Interviewer: The target is cystatin from Caenorhabditis japonica, and the binder is a 93-residue minibinder.

The target sequence is MHLYSTLLILLVTLATSYAQDEIERSTREIIKEHMQAYIEASSTFDTMVLRKLNRQYDNSPFALRAVNLHKIKLSKVGYVGIAIAATMLFQYKDNKPEVYVLHIEKAVDSPSRWTITKFFPVEEDRGFFY

The starting binder is SGEEFENAFKELIGLMKEAQKKAGVGNDPKMLKEGIKMVMKIVEMLANGAAASKVMDAFRDLHNKYPAYRKIPPADLVNVALKMAAALKKMQQ

Folding the sequences together gives this model.
């Protein structure tokens, strides 16, 4: 009888851990796909699409530098209310890397189905990015 | 510095001529003159501190009016405009 209860607890714990890992992986994929669309739109000066991908585009300090943006890495990813919040490392071809915290929310009119609703620069972070 | 501006201006001309060649429009002096005029307006915007999104809108306008200039690598186009704007600001000090 103790073996049955212990096995049940173990199975529930494993299923819960698996579900959490899938949510984190899916969330990272959403952000990476969104930012790929952003990089592509920046490289063609498609400011109509950029404004759909970034609700705060007219206030974006990285709008010009994004043309030279060619890789992003993530440190921390998670939901904050209805938003996905991420700490991102922006890697440029010819500029120093920059670190931002971004929030993205669902937006049906966006090519990625998401839009940036908040961002702010942070001091250079020595954290782990991947 | 006047030398910094001149070097960046020559770079712009080279980028535009190569873009015309890649786009198959040959050597079109009118399109070159008009393209330079549009980029120099962007350089003035940058030197005057215009919002980055408005500068991006102006680059989009260049692409729409003269599709041949889509053959310029976008980073090179932005960088040459920034170099000219920075040189102009130094010359005004």
């Amino acid at each position: 009888m103790h073996l049955y209860s212990t096995l049940l607890i173990l199975l529930v714990t494993l299923a819960t851990s698996y579900a959490q890992d899938e949510i984190e992986r899916s969330t990272r994929e959403i952000i990476k796909e969104h930012m790929q669309a952003y990089i592509e739109a920046s490289s063609t000066f498609d400011t109509m699409v950029l404004r759909k991908l970034n609700r705060q585009y007219d206030n974006s300090p990285f709008a010009l530098r994004a043309v030279n943006l060619h890789k992003i890495k993530l440190s921390k990813v998670g939901y904050v209310g209805i938003a996905i919040a991420a700490t991102m490392l922006f890697q440029y071809k010819d500029n120093k890397p920059e670190v931002y915290v971004l929030h993205i929310e669902k937006a049906v009119d966006s090519p990625s189905r998401w839009t940036i609703t908040k961002f702010f620069p942070v001091e250079e972070d020595r954290g782990f990015f991947y | 510095s006047g030398e910094e501006f001149e070097n960046a201006f020559k770079e712009l001309i080279g980028l535009m001529k190569e873009a015309q060649k890649k786009a198959g429009v040959g050597n079109d002096p009118k399109m070159l003159k008009e393209g330079i005029k549009m980029v120099m307006k962007i350089v003035e915007m940058l030197a005057n501190g215009a919002a980055a999104s408005k500068v991006m809108d102006a680059f989009r306008d260049l692409h729409n009016k003269y599709p041949a200039y889509r053959k310029i690598p976008p980073a090179d186009l932005v960088n040459v405009a920034l170099k000219m704007a920075a040189a102009l600001k130094k010359m005004q000090q």

What does the site look like?

Designer: It combines helices and loops. The target's Phe45, Leu64 and Val67 form a hydrophobic patch, with polar groups nearby on Asp46, Thr47, Arg51, Tyr57 and Asp58. The binder meets it with helices 3 and 5. Every structure and outcome here is computed, and nothing is measured.

Interviewer: What happens with S53Q, in the binder's helix 3?

Designer: It scores far below the starting design. Ser53 rests against the target's Tyr57 and Asp58 and hydrogen-bonds to Asp58. Glutamine reaches the target's Ala63 and bonds to the backbone of Tyr57 and Ser60, but gives up the Asp58 bond. The new contacts apparently cannot replace serine's close fit.

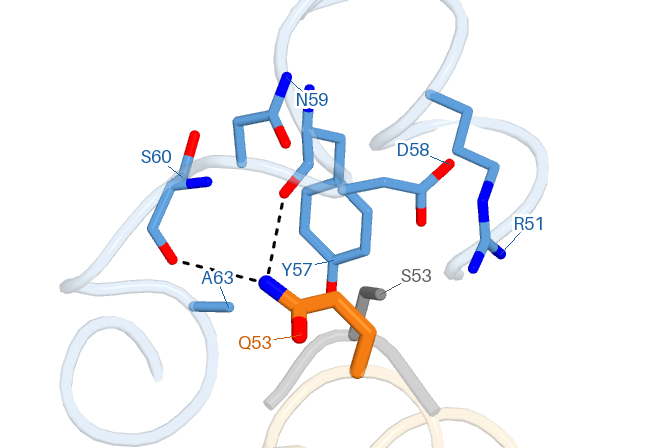
S53Q is shown with the old side chain in gray, the new one in orange, and target residues including Tyr57, Asp58 and Ser60 in blue. The close-ups each come from a single predicted structure, whose polar contacts are dashed; the text goes by what most predictions agree on, which may be fewer bonds.

Interviewer: And H63R, further along that helix?

Designer: It is expected to hurt. Both side chains lie against the target's Phe45, but contacts shift elsewhere. The binder's Asp57 loses its salt bridge to the target's Arg51, and the binder's Arg60 leaves the target's Asp46. These losses may outweigh the hydrogen bonds that the binder's Ser53 gains.

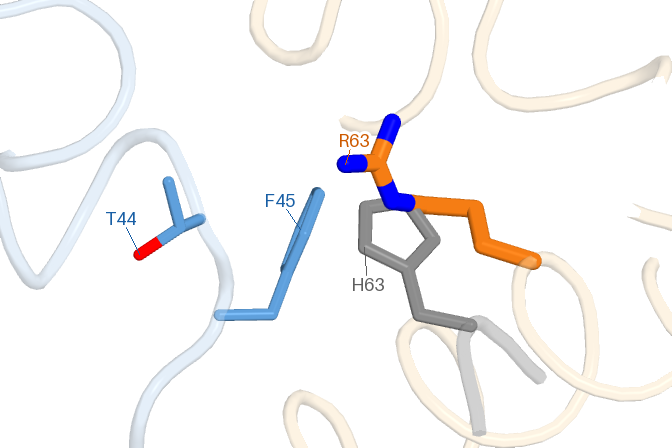
H63R appears beside the target's Thr44 and Phe45.

Interviewer: How does M56L fare, also in helix 3?

Designer: The modelled interaction gets much weaker. Met56 nestles among the target's Phe45, Leu64 and Val67. Leucine keeps the first two and picks up Tyr57 and Ala63, but loses Val67. Methionine's longer, flexible chain probably reaches where a branched one cannot.

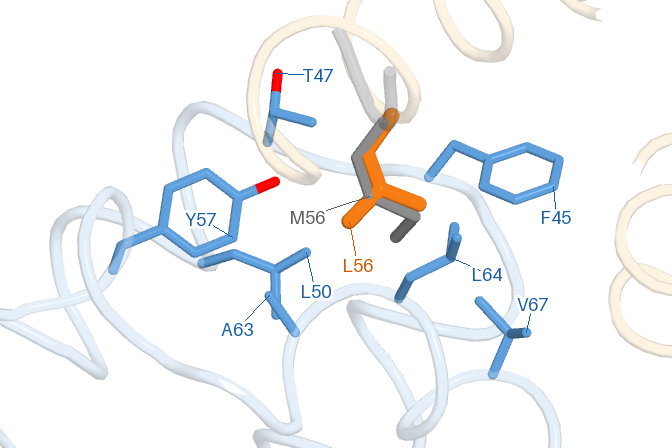
M56L is shown with the target's Phe45, Tyr57, Ala63, Leu64 and Val67.

Interviewer: What about A52L, a turn earlier?

Designer: It scores far below the starting design. Leucine touches the target's Leu64 just as alanine does and finds no new partner. The extra hydrophobic bulk may fit poorly, though the contacts do not explain so large a drop.

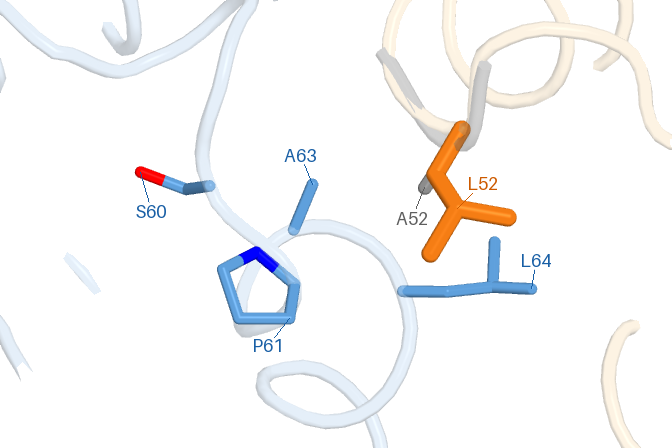
A52L appears near the target's Pro61, Ala63 and Leu64.

Interviewer: What does H63Y do?

Designer: It is expected to hurt badly. Tyrosine keeps histidine's contact with the target's Phe45, but, as with arginine, the binder's Asp57 loses its salt bridge. The binder's Asp76 also comes near the target's Asp94, pairing like charges. Both larger replacements seem to unsettle the surrounding interface.

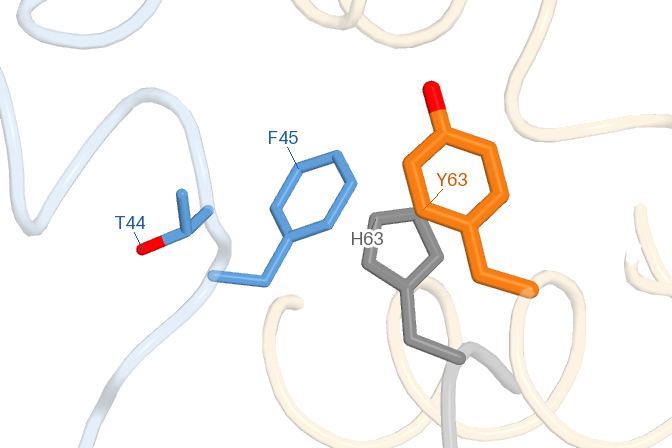
H63Y is drawn with the target's Thr44 and Phe45.

Interviewer: And M56I?

Designer: That design scores far below the start. The prediction cannot place the binder reliably, so there are no new contacts to interpret. Taken with leucine, it suggests that branching suits this spot poorly, even when the side chain stays hydrophobic.

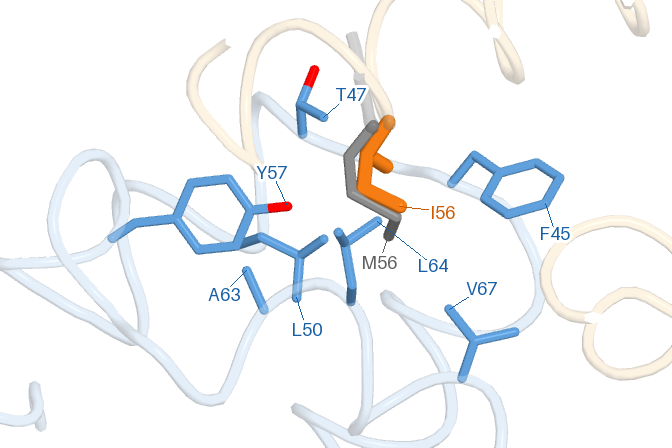
M56I is shown with target residues including Phe45, Leu64 and Val67.

Interviewer: Over in helix 5, what comes of V78W?

Designer: It is expected to hurt a great deal. Val78 fits against the target's Phe45, Leu64 and Val67, whereas with tryptophan the binding arrangement becomes uncertain. The large indole ring plausibly overfills a space suited to valine.

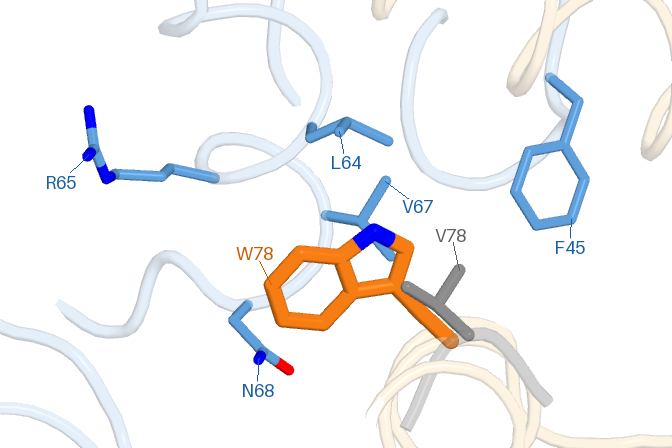
V78W appears with the target's Phe45, Leu64, Val67 and Asn68.

Interviewer: How about L46F, in helix 2?

Designer: The modelled interaction gets weaker. The binder's Leu46 only grazes the target's Leu64, while phenylalanine makes fuller contact. That gain does not explain the decline, though the ring might be awkward to accommodate within the binder.

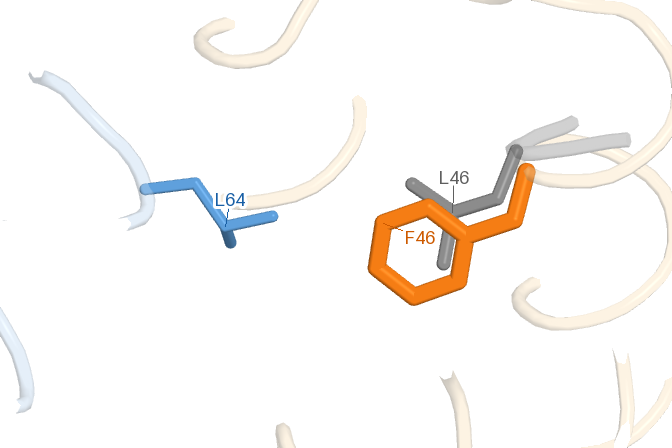
L46F is shown beside the target's Leu64.

Interviewer: What happens with A52D?

Designer: It scores above the start and becomes the working design. Aspartate keeps alanine's contact with the target's Leu64, adds Ala63, and hydrogen-bonds to the Leu64 backbone. A carboxylate can accept a bond from a backbone NH, which may be why it helps where leucine's nonpolar side chain hurts.

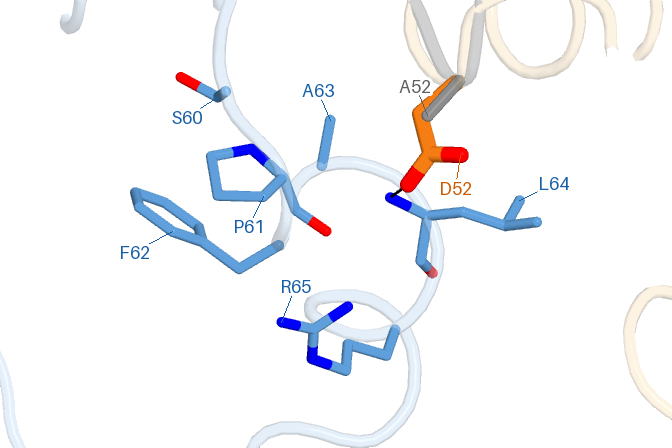
A52D is drawn with the target's Ser60 through Arg65, including Ala63 and Leu64.

Interviewer: With Asp52 carried forward, what does S53V do?

Designer: The modelled interaction becomes far weaker. Valine still touches the target's Tyr57 and Asp58 but has no hydroxyl to bond with Asp58. The binder's Asp52 also loses contact with the target's Ala63. Glutamine and valine both forfeit the Asp58 bond, which suggests that it matters.

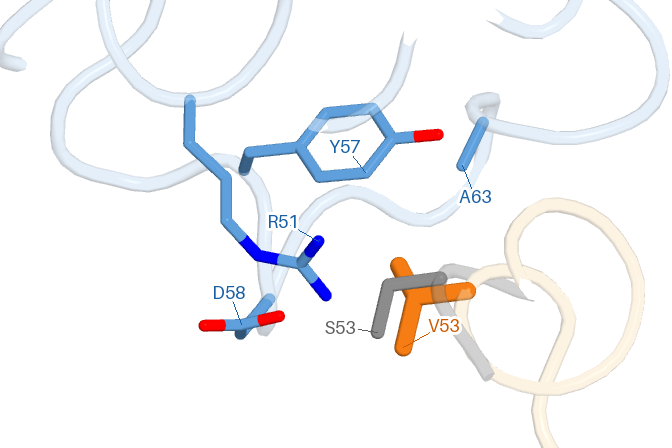
S53V appears among the target's Arg51, Tyr57, Asp58 and Ala63.

Interviewer: And D57N, in helix 3?

Designer: It scores far below the working design. Asparagine preserves aspartate's packing and hydrogen bond with the target's Thr47, but being neutral, it loses the salt bridge to Arg51. The binder's Arg60 also slips off the target's Asp46. Since the shape hardly changes, the missing charge is the likely cause.

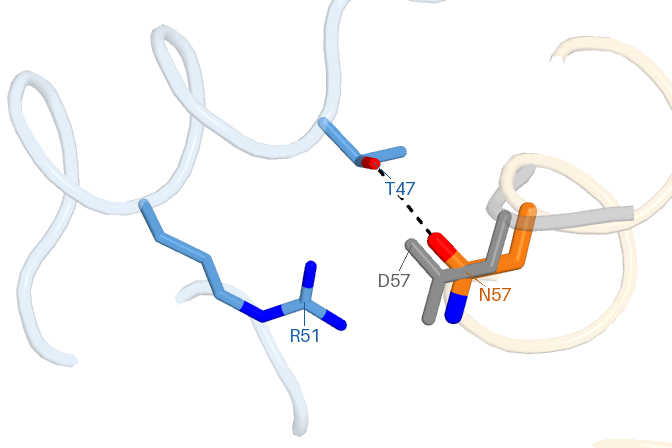
D57N is shown with the target's Thr47 and Arg51.

Interviewer: What about R60Y, a turn further on?

Designer: It scores about level, so arginine stays. In the working design, Arg60 lies along the target's Phe45, Asp46, Thr47 and Met48. Tyrosine drops the Thr47 contact and gains a hydrogen bond to Asp46, apparently an even trade.

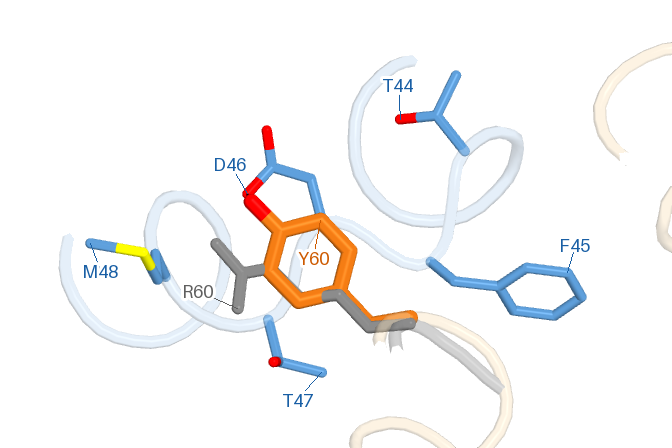
R60Y appears alongside the target's Thr44 through Met48.

Interviewer: How does K17A, in helix 1, fare?

Designer: It is expected to help, and the working design becomes A52D+K17A. Neither lysine nor alanine has a consistent contact with the target, so the interface does not explain the gain. Alanine favors helices and might steady the binder's fold, but that is conjecture.

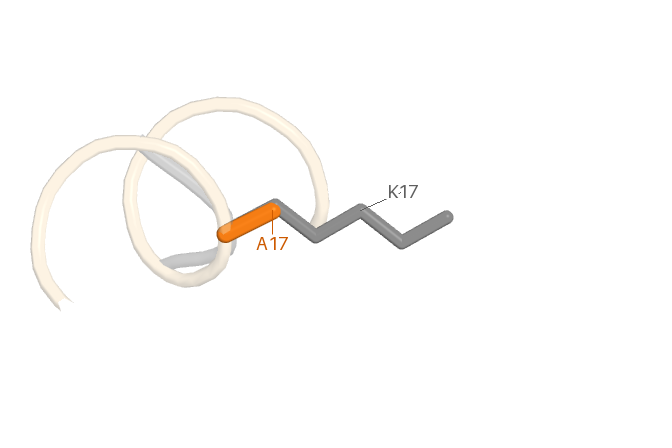
K17A is shown with no target residue close enough to be drawn.

Interviewer: On that background, what does V78M do?

Designer: The modelled interaction weakens. Methionine retains valine's contacts with the target's Leu64 and Val67 but loses Phase45's ring contact, that is, the one with Phe45. The binder's Asp52 also loses the target's Ala63 and its bond to the Leu64 backbone. Like tryptophan, it suggests that this position prefers a compact side chain.

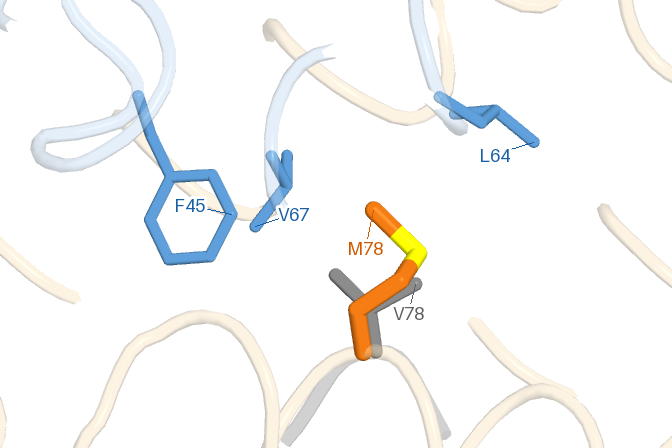
V78M is drawn with the target's Phe45, Leu64 and Val67.

Interviewer: And L46I?

Designer: It is expected to make little difference and is not kept. Isoleucine loses leucine's faint touch on the target's Leu64, while the binder's Asn79 gains a hydrogen bond to the target's Asn68. Direct contact from this position appears dispensable.

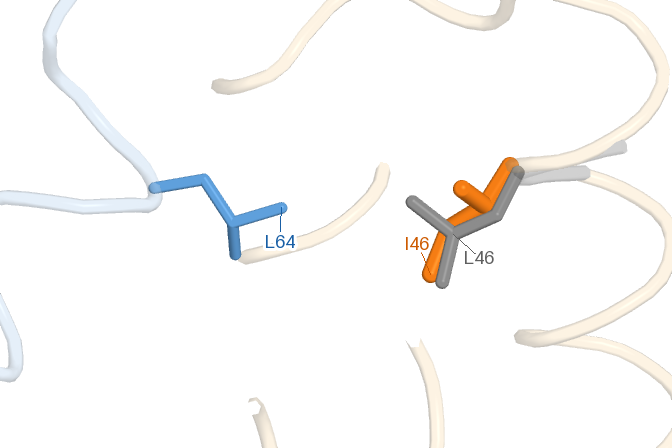
L46I appears with the target's Leu64.

Interviewer: What comes of L82M, in helix 5?

Designer: The modelled interaction is essentially unchanged, and leucine stays. Either side chain merely brushes the target's Leu64, so exchanging these similar hydrophobic residues at the rim probably alters little.

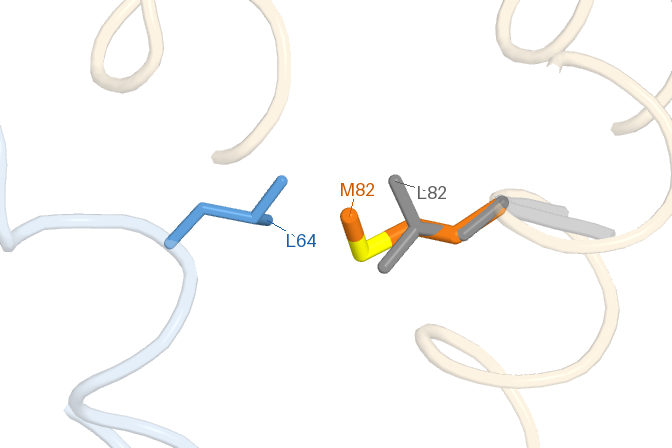
L82M is shown near the target's Leu64.

Interviewer: What does R60Y do with Ala17 in the binder?

Designer: It again scores about the same as the working design and is left out. Tyrosine keeps the target's Phae45 neighbourhood, touching Phe45, Asp46 and Met48, and once more exchanges the Thr47 contact for a hydrogen bond to Asp46. The distant mutation does not seem to change that balance.

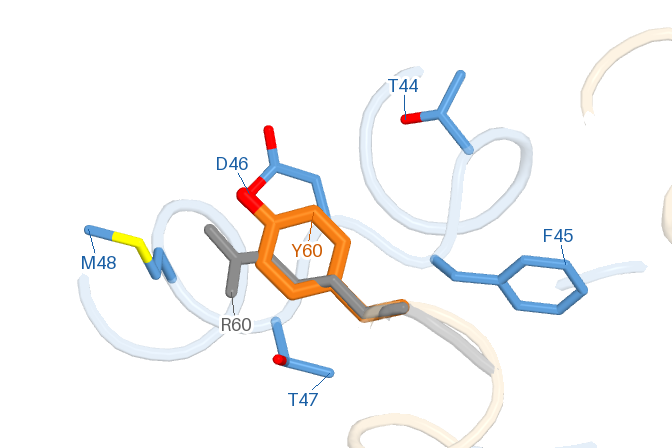
R60Y is drawn with target residues including Phe45, Asp46, Thr47 and Met48.

Interviewer: Which design comes out best overall?

Designer: A52D+K17A, which scores far above the start and has a confidently predicted interface. Its sequence is SGEEFENAFKELIGLMAEAQKKAGVGNDPKMLKEGIKMVMKIVEMLANGAADSKVMDAFRDLHNKYPAYRKIPPADLVNVALKMAAALKKMQQ

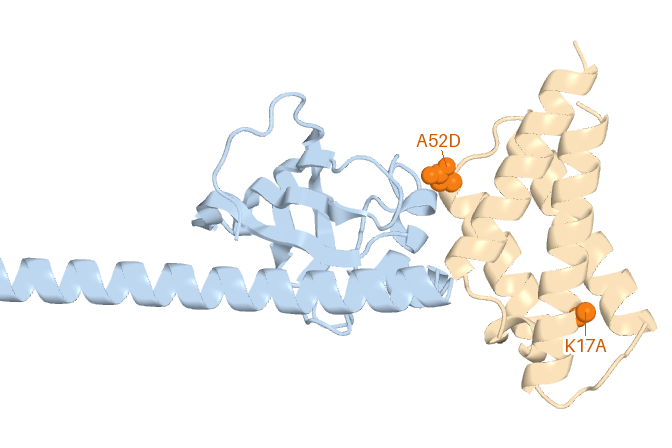
The whole complex is shown with the target in pale blue, the binder in pale orange, and the side chains from A52D+K17A as orange spheres.

Interviewer: So what does this target want from a binder?

Designer: The predictions favor closely fitted hydrophobic cover for the target's Phe45, Leu64 and Val67. On the binder, that means flexible, unbranched Met56 and compact Val78, with His63 beside the target's Phe45. The binder's Val55, Phe59, Pro74 and Leu77 complete the cover, though no mutation tests them.

Around that patch, they favor short polar side chains with specific partners: the binder's Asp52 for the target's Leu64 backbone, its Ser53 for the target's Asp58, and its negatively charged Asp57 for the target's Arg51. Away from the interface, they prefer alanine to lysine at binder position 17. There is some freedom at binder positions 60, 46 and 82, which tolerate tyrosine, isoleucine and methionine respectively.

The binder changes they disfavor are branching at 56, larger side chains at 53, 63 and 78, leucine at 52, phenylalanine at 46, and loss of the charge at 57. An added contact does not guarantee stronger predicted binding, especially when it costs an existing hydrogen bond or salt bridge.